Target: cytotoxic translational repressor of a toxin-antitoxin stability system, from Campylobacterales (the sequence may be one domain of it). MYSIETLEEVEDDLLLLPKEVLVEALAYFDKYKTNPFQYSQPLENKGGRDLRGCRKTYIANATYRIILQVEKGVAKIVSIICVGERNNMDAYNTAHARLNLQK

Starting binder, a nanobody numbered sequentially along the chain shown: QVQLQESGGGLVQAGGSLRLSCAASGRSVSDYAMGWFRQAPGKEREFVAAIRLRSGRTYDADSVKGRFAISRDNAKNTVYLQMNSLKPEDTAVYYCAATDHPVIVYPDIGDIYWGQGTQVTVSS

Predicted complex (target, then binder):
């Protein structure tokens, strides 16, 4: 039901993942097609970063995460923003930077 | 369903060039990632190059970087693999592949549609 779009940089994110993590990430992209809200959590604003409308999914025993955005309104689009290691605080900065460059 | 038909394989001397084509039929979707894998006798199928049809973004294996180039036609129903500076170790059956995932890198991950394969033989 939902269409999945990825930012171009996400291809690089996915190509850097260990094989098993890539398998899980792709499985979640498929799950988002049916219900992105069931398979993600809201992402809170932190450190002055405006990430409203963004959500996260932890994968690989919570060592990696997917950052996604679900279009508000009637459009059924999930935008994958980044995929990377959880222990790297740069995931929030990365998502913020990628969304700002789209302006 | 997507059906894939490869063409352009054959016998070529080392240092030569070939261009492979893969035509997609059935469902033409601009969101597919398409690419090429190859399999030499007694070896596992390995990734060669891929393109995401909507954006045109490409990526390739280190072993072919600088020598092979993947591209697409205007209708986005056909992809090409231009193979230059061919070496005997490039000898393999080349398979066209398609998926509706953002990347295609491992032959055993995701729902991949496969072509029948085309033989490329590089003689020294």
């Amino acid at each position: 039901m939902y269409s999945i779009e990825t930012l171009e940089e996400v291809e690089d994110d996915l190509l850097l993942l260990p094989k098993e993590v890539l398998v899980e990430a792709l499985a979640y992209f498929d799950k988002y097609k049916t219900n992105p809200f069931q398979y993600s959590q809201p992402l809170e604003n932190k450190g002055g970063r405006d990430l409203r409308g963004c959500r996260k999914t932890y994968i690989a025993n919570a060592t990696y995460r997917i950052i996604l955005q679900v279009e508000k309104g009637v459009a059924k689009i999930v935008s994958i923003i980044c995929v990377g290691e959880r222990n790297n605080m740069d995931a929030y900065n990365t998502a913020h930077a990628r969304l700002n460059l789209q302006k | 369903q997507v059906q894939l038909q490869e063409s352009g394989g054959g016998l070529v001397q080392a240092g030569g060039s070939l261009r492979l084509s893969c035509a997609a039929s059935g469902r033409s979707v601009s969101d597919y990632a398409m690419g090429w894998f190859r399999q030499a006798p007694g070896k596992e199928r390995e990734f060669v190059a891929a393109i995401r049809l909507r954006s045109g973004r490409t990526y390739d294996a280190d072993s072919v970087k600088g020598r092979f180039a993947i591209s697409r036609d205007n209708a986005k129903n056909t992809v090409y693999l231009q193979m230059n500076s061919l070496k005997p170790e490039d000898t393999a059956v080349y398979y066209c592949a398609a998926t509706d995932h953002p990347v295609i890198v491992y032959p055993d991950i995701g729902d991949i549609y496969w072509g029948q394969g085309t033989q490329v033989t590089v003689s020294s």

Structures and outcomes alike are computed: the direction of every change in binding is a prediction, and no measurement has confirmed it. Each round makes its replacements in the parent, meaning the best design so far.

## Round 1

p.Arg52Trp with p.Val105Glu, and binding to the target. Predicted direction: steeply downward. The parent stays as it is. In the parent, Arg52 in CDR2 hydrogen-bonds to the target's Thr6 and lies against its Glu11, while Val105 in CDR3 makes only slight contact with the target's Leu15. With both replacements in place, the model gives no placement of either side chain that can be trusted. Glutamate brings a charge towards a greasy leucine, which may be part of the cost, but the pair cannot be separated here.

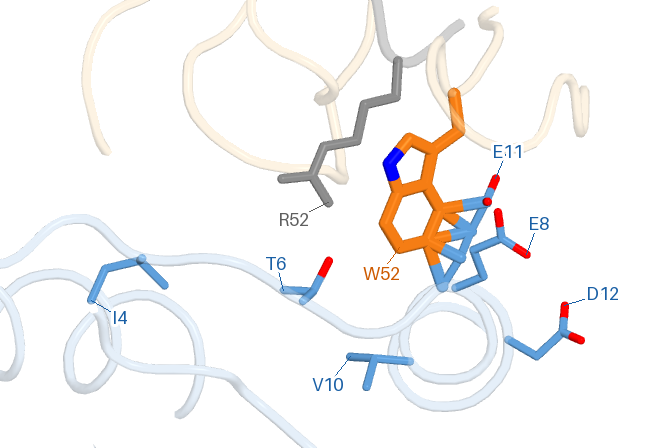
Close-up of p.Arg52Trp, with the old side chain in gray, the new one in orange and target residues including Thr6, Glu11 and Asp12 in blue. Here and below, any dashes link polar atoms that lie close in one sampled model; the description keeps to bonds found in a majority of the models.

## Round 2

The binder bearing p.Asp100Ser is predicted to stick to the target about as well as the parent, which is kept. Asp100, in CDR3, forms a salt bridge with the target's Lys33. Serine has no charge to offer that lysine and makes no lasting contact of its own. Elsewhere, the binder's Ser55 comes to rest on the target's Glu8. The lost bridge probably contributes little to the predicted binding.

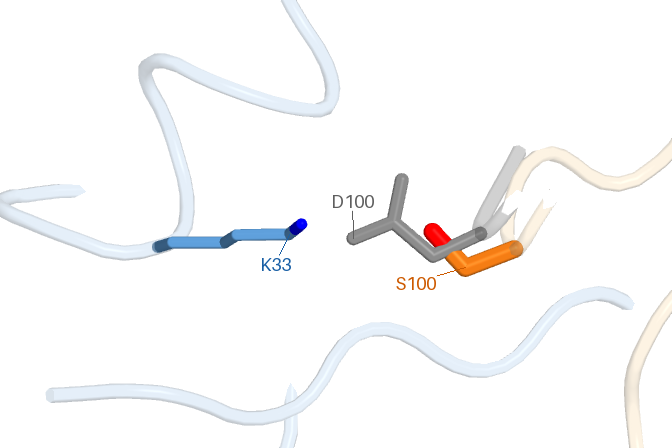
Close-up of p.Asp100Ser beside the target's Lys33.

## Round 3

If p.Arg52His and p.Ile109Val are introduced into the binder together, binding to the target is predicted to improve, and this design becomes the parent. His52 gives up arginine's hydrogen bond to the target's Thr6 but lies against both Glu11 and Leu15. In CDR3, Val109 keeps the contacts of Ile109 with the target's Lys19 and Val23. Around them, the backbones of the binder's Leu53 and Arg54 gain hydrogen bonds to Glu11, and Ser55 packs against Glu8. The smaller, less charged histidine may let CDR2 settle closer to the helix, though the gain belongs to the pair.

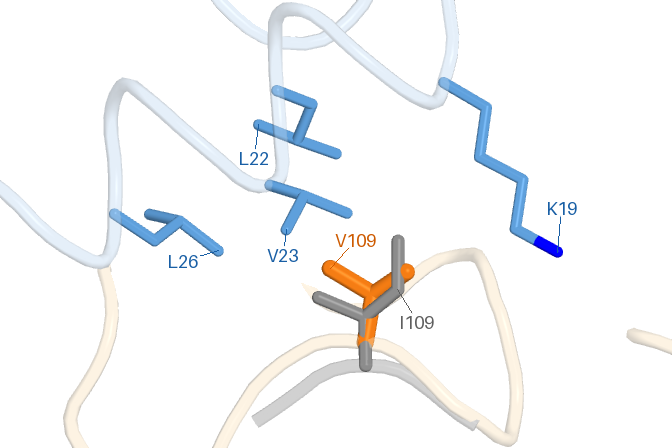
Close-up of p.Ile109Val among the target's Lys19, Leu22, Val23 and Leu26.

## Round 4

Benchmarked against the parent, the variant with p.His52Tyr and p.Val105Pro is predicted to rank far lower for binding, and is not carried forward. Tyr52 still touches the target's Glu11 but loses Leu15, and Pro105 loses Leu15 as well. The backbone hydrogen bonds from the binder's Leu53 and Arg54 to Glu11 disappear, as does the packing of Ser55 on Glu8; a new hydrogen bond from Arg54 to Thr6 does not make up for them. Less contact with Leu15 is a likely contributor, but which replacement starts the loss is unresolved.

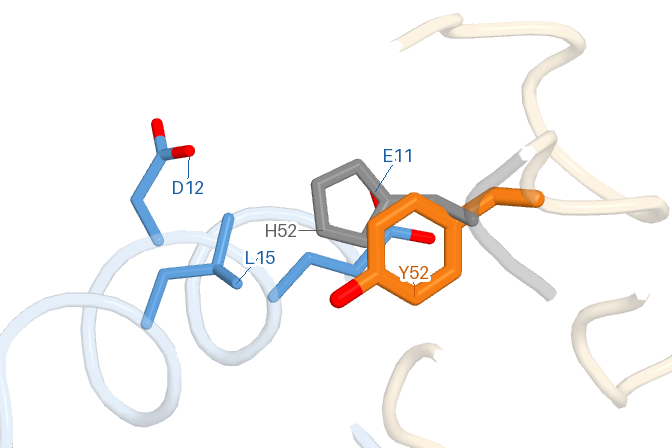
Close-up of p.His52Tyr near the target's Glu11, Asp12 and Leu15.

## Round 5

p.Tyr106Lys: by prediction, a much worse binder, so the parent stands. Tyr106, in CDR3, rests on the target's Lys19 and Leu22. The model finds no dependable position for the lysine that replaces it. A second positive charge near Lys19 would be repelled, and lysine has no aromatic ring to lay against Leu22; either could explain the size of the drop.

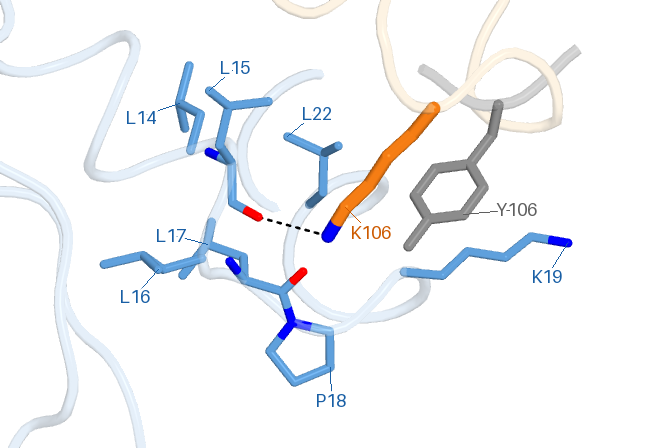
Close-up of p.Tyr106Lys, with the target's Leu15, Lys19 and Leu22 among the residues drawn.

## Round 6

With p.Leu53Asp introduced, the predicted affinity of the binder for the target holds steady, and the parent is unchanged. Leu53 in CDR2 touches the target through its backbone, which hydrogen-bonds to Glu11. Aspartate loses that bond and sets a negative charge near another. His52 also loses Leu15, and the backbone of Arg54 loses Glu11. On the other side of the ledger, the binder's Arg57 gains a salt bridge with the target's Glu8, which may offset the losses.

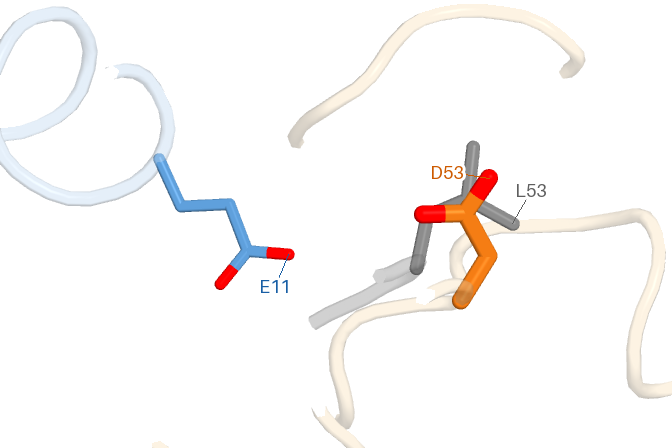
Close-up of p.Leu53Asp beside the target's Glu11.

## Round 7

p.Tyr106Asp with p.Asp108Gly, and binding to the target. Predicted direction: downward. The parent is retained. Asp106 keeps contact with the target's Lys19 and forms a salt bridge with it, but no longer reaches Leu22. Gly108 cannot replace the salt bridge that Asp108 makes with the same lysine. The binder's Asp100 gains a bridge to Lys33, and Val105 now touches Leu22. One bridge to Lys19 has in effect been swapped for another, so the missing tyrosine packing is a plausible cause, though this pair alone cannot show it.

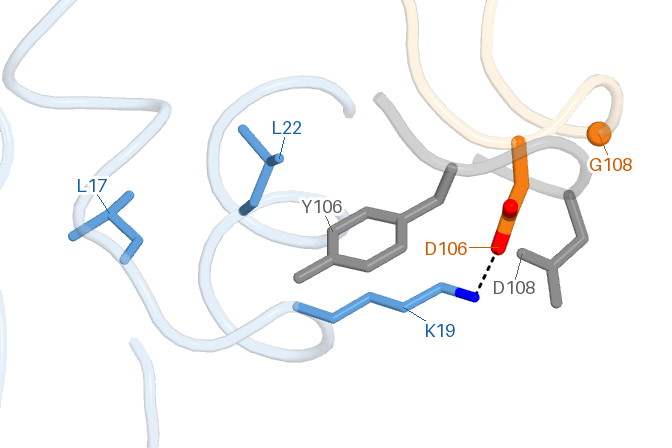
Close-up of p.Tyr106Asp and p.Asp108Gly around the target's Leu17, Lys19 and Leu22.

## Round 8

The binder bearing p.His52Phe and p.Ser55Asn is predicted to stick to the target about as well as the parent, which remains in place. Phe52 keeps histidine's contacts with the target's Glu11 and Leu15. Asn55 trades hydrogen bonds to Glu11 for one to Glu8, which it still packs against. Arg57 gains a salt bridge with Glu8, while Leu53 loses its backbone bond to Glu11 and Val103 its contact with Leu22. Gains and losses seem to balance, and an aromatic ring appears acceptable at position 52 in this pairing.

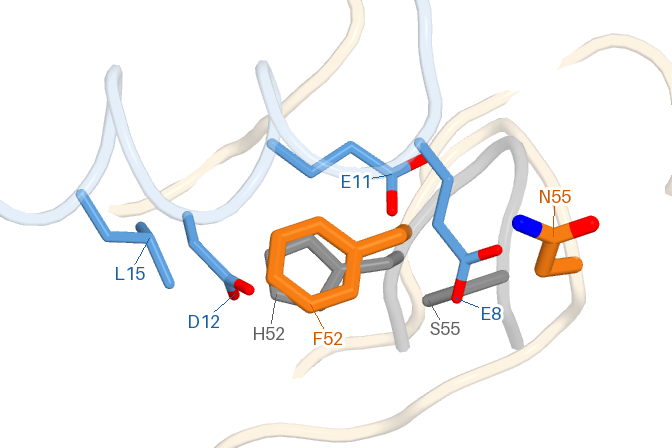
Close-up of p.His52Phe and p.Ser55Asn by the target's Glu8, Glu11, Asp12 and Leu15.

## Round 9

If p.Tyr106Asp is introduced into the binder alone, binding to the target is predicted to weaken, and the parent is kept. Asp106 again gains a salt bridge with the target's Lys19 and loses Leu22. This time Asp108 is still present, yet its own bridge to Lys19 is lost, as is the backbone hydrogen bond from Leu53 to Glu11. The tyrosine replacement is therefore enough by itself for a predicted loss. The new charge pairing probably does not repay the lost packing on Leu22.

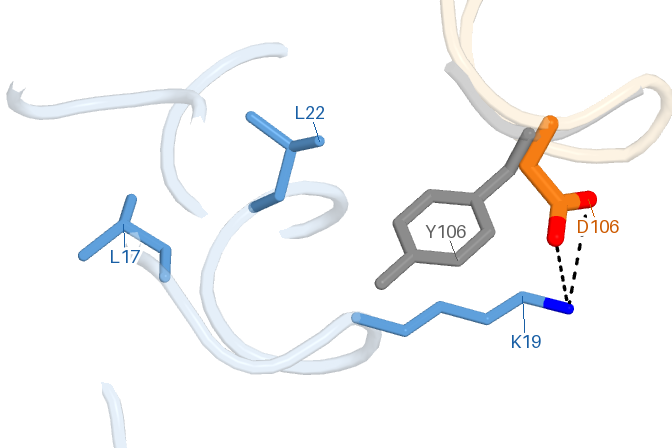
Close-up of p.Tyr106Asp with the target's Leu17, Lys19 and Leu22.

## Round 10

Benchmarked against the parent, the p.Val105Phe variant is predicted to rank far lower for binding, and it is dropped. Val105 packs on the target's Leu15. Phenylalanine is just as greasy, but the model cannot place it with any confidence. Since polarity is not the problem here, the likeliest one is size: there may be no room for a large ring.

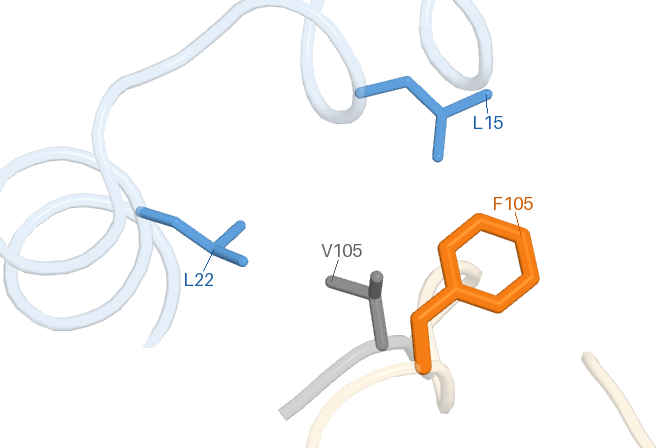
Close-up of p.Val105Phe near the target's Leu15 and Leu22.

## Round 11

p.Pro102Ser with p.Asp111Leu: a worse binder, according to the prediction, and the parent holds. Pro102, in CDR3, packs on the target's Thr6, Leu14 and Phe29; Ser102 keeps only Thr6, through a hydrogen bond. Asp111 sits near the target's Asp30, a like charge, and Leu111 removes that clash without making a steady contact. Arg57 and Asp100 gain salt bridges with Glu8 and Lys33, but His52 loses Leu15, and two CDR2 backbone bonds to Glu11 go. Small, polar serine is a poor match for Leu14 and Phe29, which may explain the drop, though the pair is not separated.

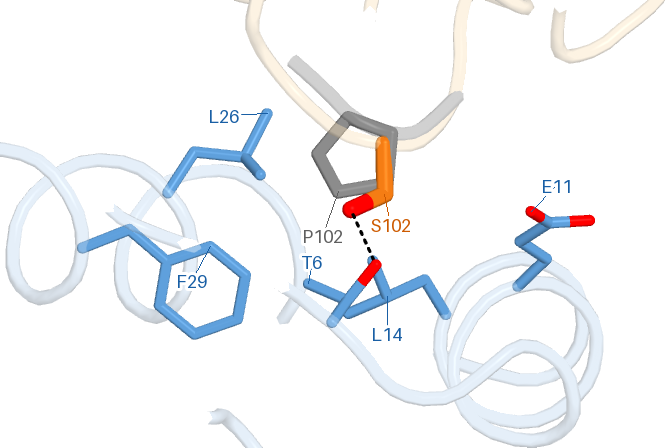
Close-up of p.Pro102Ser among the target's Thr6, Leu14, Leu26 and Phe29.

## Round 12

With p.Leu53Lys and p.Arg57Tyr introduced, the predicted affinity of the binder for the target holds steady, so the parent does not change. Lys53 keeps the backbone hydrogen bond to the target's Glu11. Tyr57 loses arginine's salt bridge with Asp12 and finds no steady partner. Either that bridge matters little, or the positive charge added at position 53, facing an acidic stretch of helix, compensates for it.

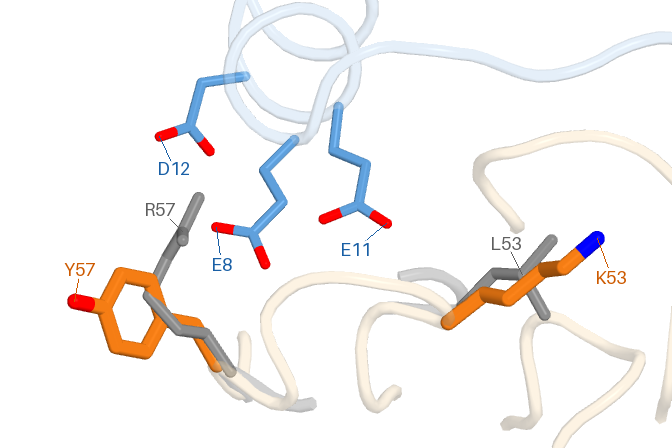
Close-up of p.Leu53Lys and p.Arg57Tyr facing the target's Glu8, Glu11 and Asp12.

## Round 13

p.Tyr106Phe with p.Gly110Thr, and binding to the target. Predicted direction: none. The parent stays. Phe106 keeps tyrosine's packing on the target's Lys19 and Leu22, and position 110 has no steady contact before or after. Nearby, Val103 loses Leu22, and Val109 loses Lys19 and Val23, with no visible penalty. The ring of residue 106 seems to matter more than its hydroxyl.

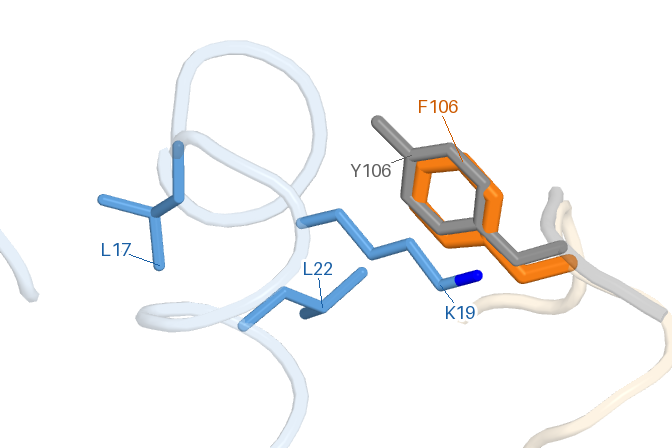
Close-up of p.Tyr106Phe with the target's Leu17, Lys19 and Leu22.

## Round 14

The binder bearing p.His101Lys and p.Val109Thr is predicted to stick to the target better than the parent, and replaces it. Lys101, in CDR3, still packs on the target's Leu26 and turns a hydrogen bond to Asp30 into a salt bridge, despite lying near the like-charged Lys33. Thr109 keeps Val23 but loses Lys19. Asp100 regains its bridge to Lys33, while Val103 loses Leu22. Opposite charges at Lys101 and Asp30 offer a sensible reason for the gain, though the two replacements are not tested apart.

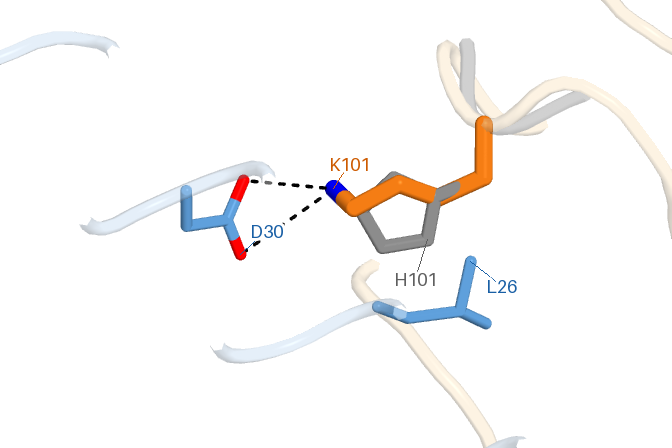
Close-up of p.His101Lys beside the target's Leu26 and Asp30.

## Round 15

If p.Arg54Phe is introduced into the binder, binding to the target is predicted to improve, and the variant becomes the parent. Arg54, in CDR2, uses its side chain to hydrogen-bond to the backbone of the target's Thr6 and to pack on Glu8. Phe54 gives up both and lies instead on Glu5 and Thr6, in the target's strand. Its own backbone keeps the hydrogen bond to Glu11. The broad aromatic surface probably suits the strand better than arginine does, and here the replacement stands alone.

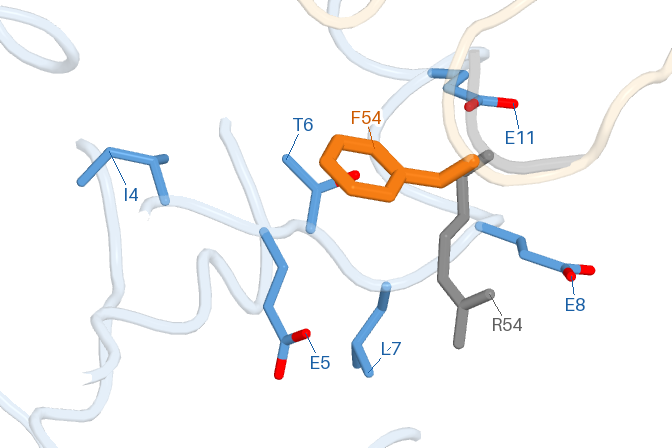
Close-up of p.Arg54Phe against the target's Glu5, Thr6, Glu8 and Glu11.

## Round 16

Benchmarked against the parent, the variant with p.His52Tyr and p.Phe54Leu is predicted to rank lower for binding, and is set aside. Tyr52 keeps the target's Glu11 and Leu15 and adds a hydrogen bond to Asp12. Leu54 holds Thr6, touches Glu8 and Glu11, and loses Glu5. Leu53 and Arg57 also gain bonds to Glu11, whereas Pro102 loses Phe29. Counted this way, the contacts do not explain the drop; the missing ring at position 54 is one possibility.

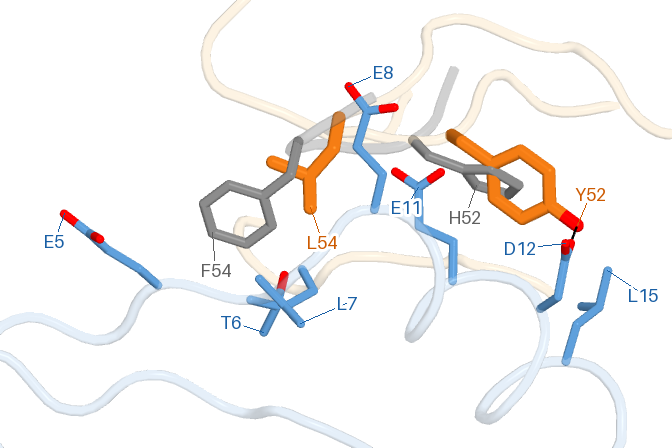
Close-up of p.His52Tyr and p.Phe54Leu near the target's Glu5, Thr6, Glu11 and Leu15.

## Round 17

p.Phe54Arg with p.Thr99Asn: a worse binder, again by prediction, and the parent is kept. Arg54 returns to its earlier contacts, with its side chain bonded to the backbone of the target's Thr6 and packed on Glu8, and loses the packing on Glu5. Position 99 has no steady contact with either residue. The result agrees with round 15, and losing the aromatic surface is the likelier cause, although p.Thr99Asn is not tested alone.

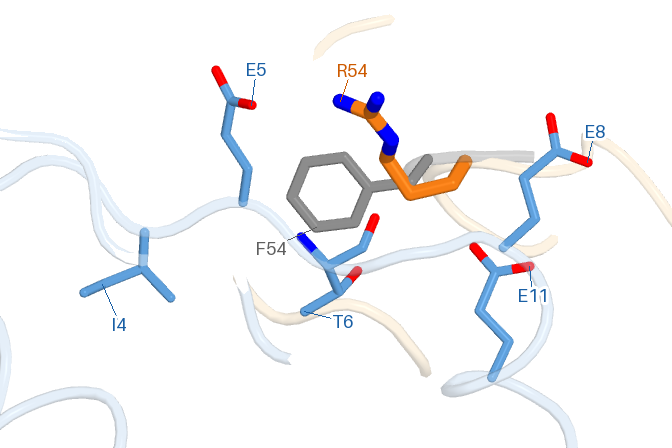
Close-up of p.Phe54Arg by the target's Glu5, Thr6, Glu8 and Glu11.

## Overall best and what the target wants

The best design is the parent from round 15, which differs from the start by p.Arg52His, p.Arg54Phe, p.His101Lys and p.Ile109Thr. It is predicted to bind far better than the starting binder. Best design: QVQLQESGGGLVQAGGSLRLSCAASGRSVSDYAMGWFRQAPGKEREFVAAIHLFSGRTYDADSVKGRFAISRDNAKNTVYLQMNSLKPEDTAVYYCAATDKPVIVYPDTGDIYWGQGTQVTVSS

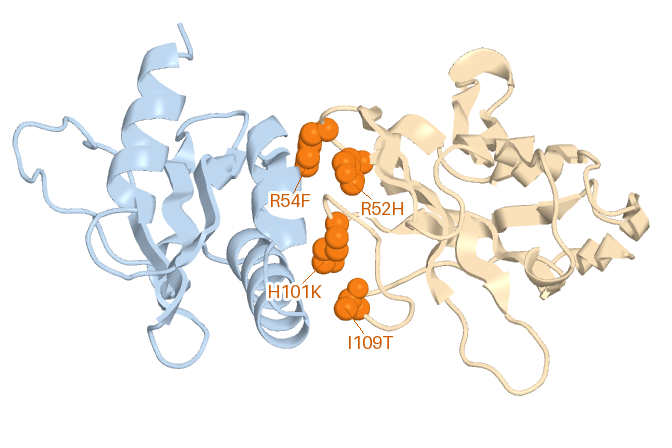
The whole final complex, with the target in pale blue, the binder in pale orange and the side chains that differ from the start as orange spheres.

The predictions favor a binder that lays greasy and aromatic side chains on the target's leucine-rich helices and its short strand, with charges placed to pair at the edges. In CDR3, position 106 wants an aromatic ring on Leu22 and Lys19: phenylalanine serves as well as tyrosine, while aspartate and lysine both lose. Position 105 favors valine. Phenylalanine alone is strongly disfavored, and glutamate and proline each appear in a heavily losing pair. Proline at 102 covers Leu14 and Phe29, and serine looks unsuitable, with the doubt that it was tried only alongside another replacement. Lysine at 101 is well matched to Asp30, again on the evidence of a pair.

In CDR2, position 54 favors phenylalanine over arginine, and probably over leucine. Histidine at 52 belongs to a winning pair and phenylalanine to a neutral one; tyrosine and tryptophan occur only in losing pairs, so their own effect is unclear. Positions 53 and 100 look tolerant, and single salt bridges, such as those of Asp100 and perhaps Arg57, seem to carry little weight. What the predictions advise against is giving up packing on the leucines for a new charge, or crowding position 105.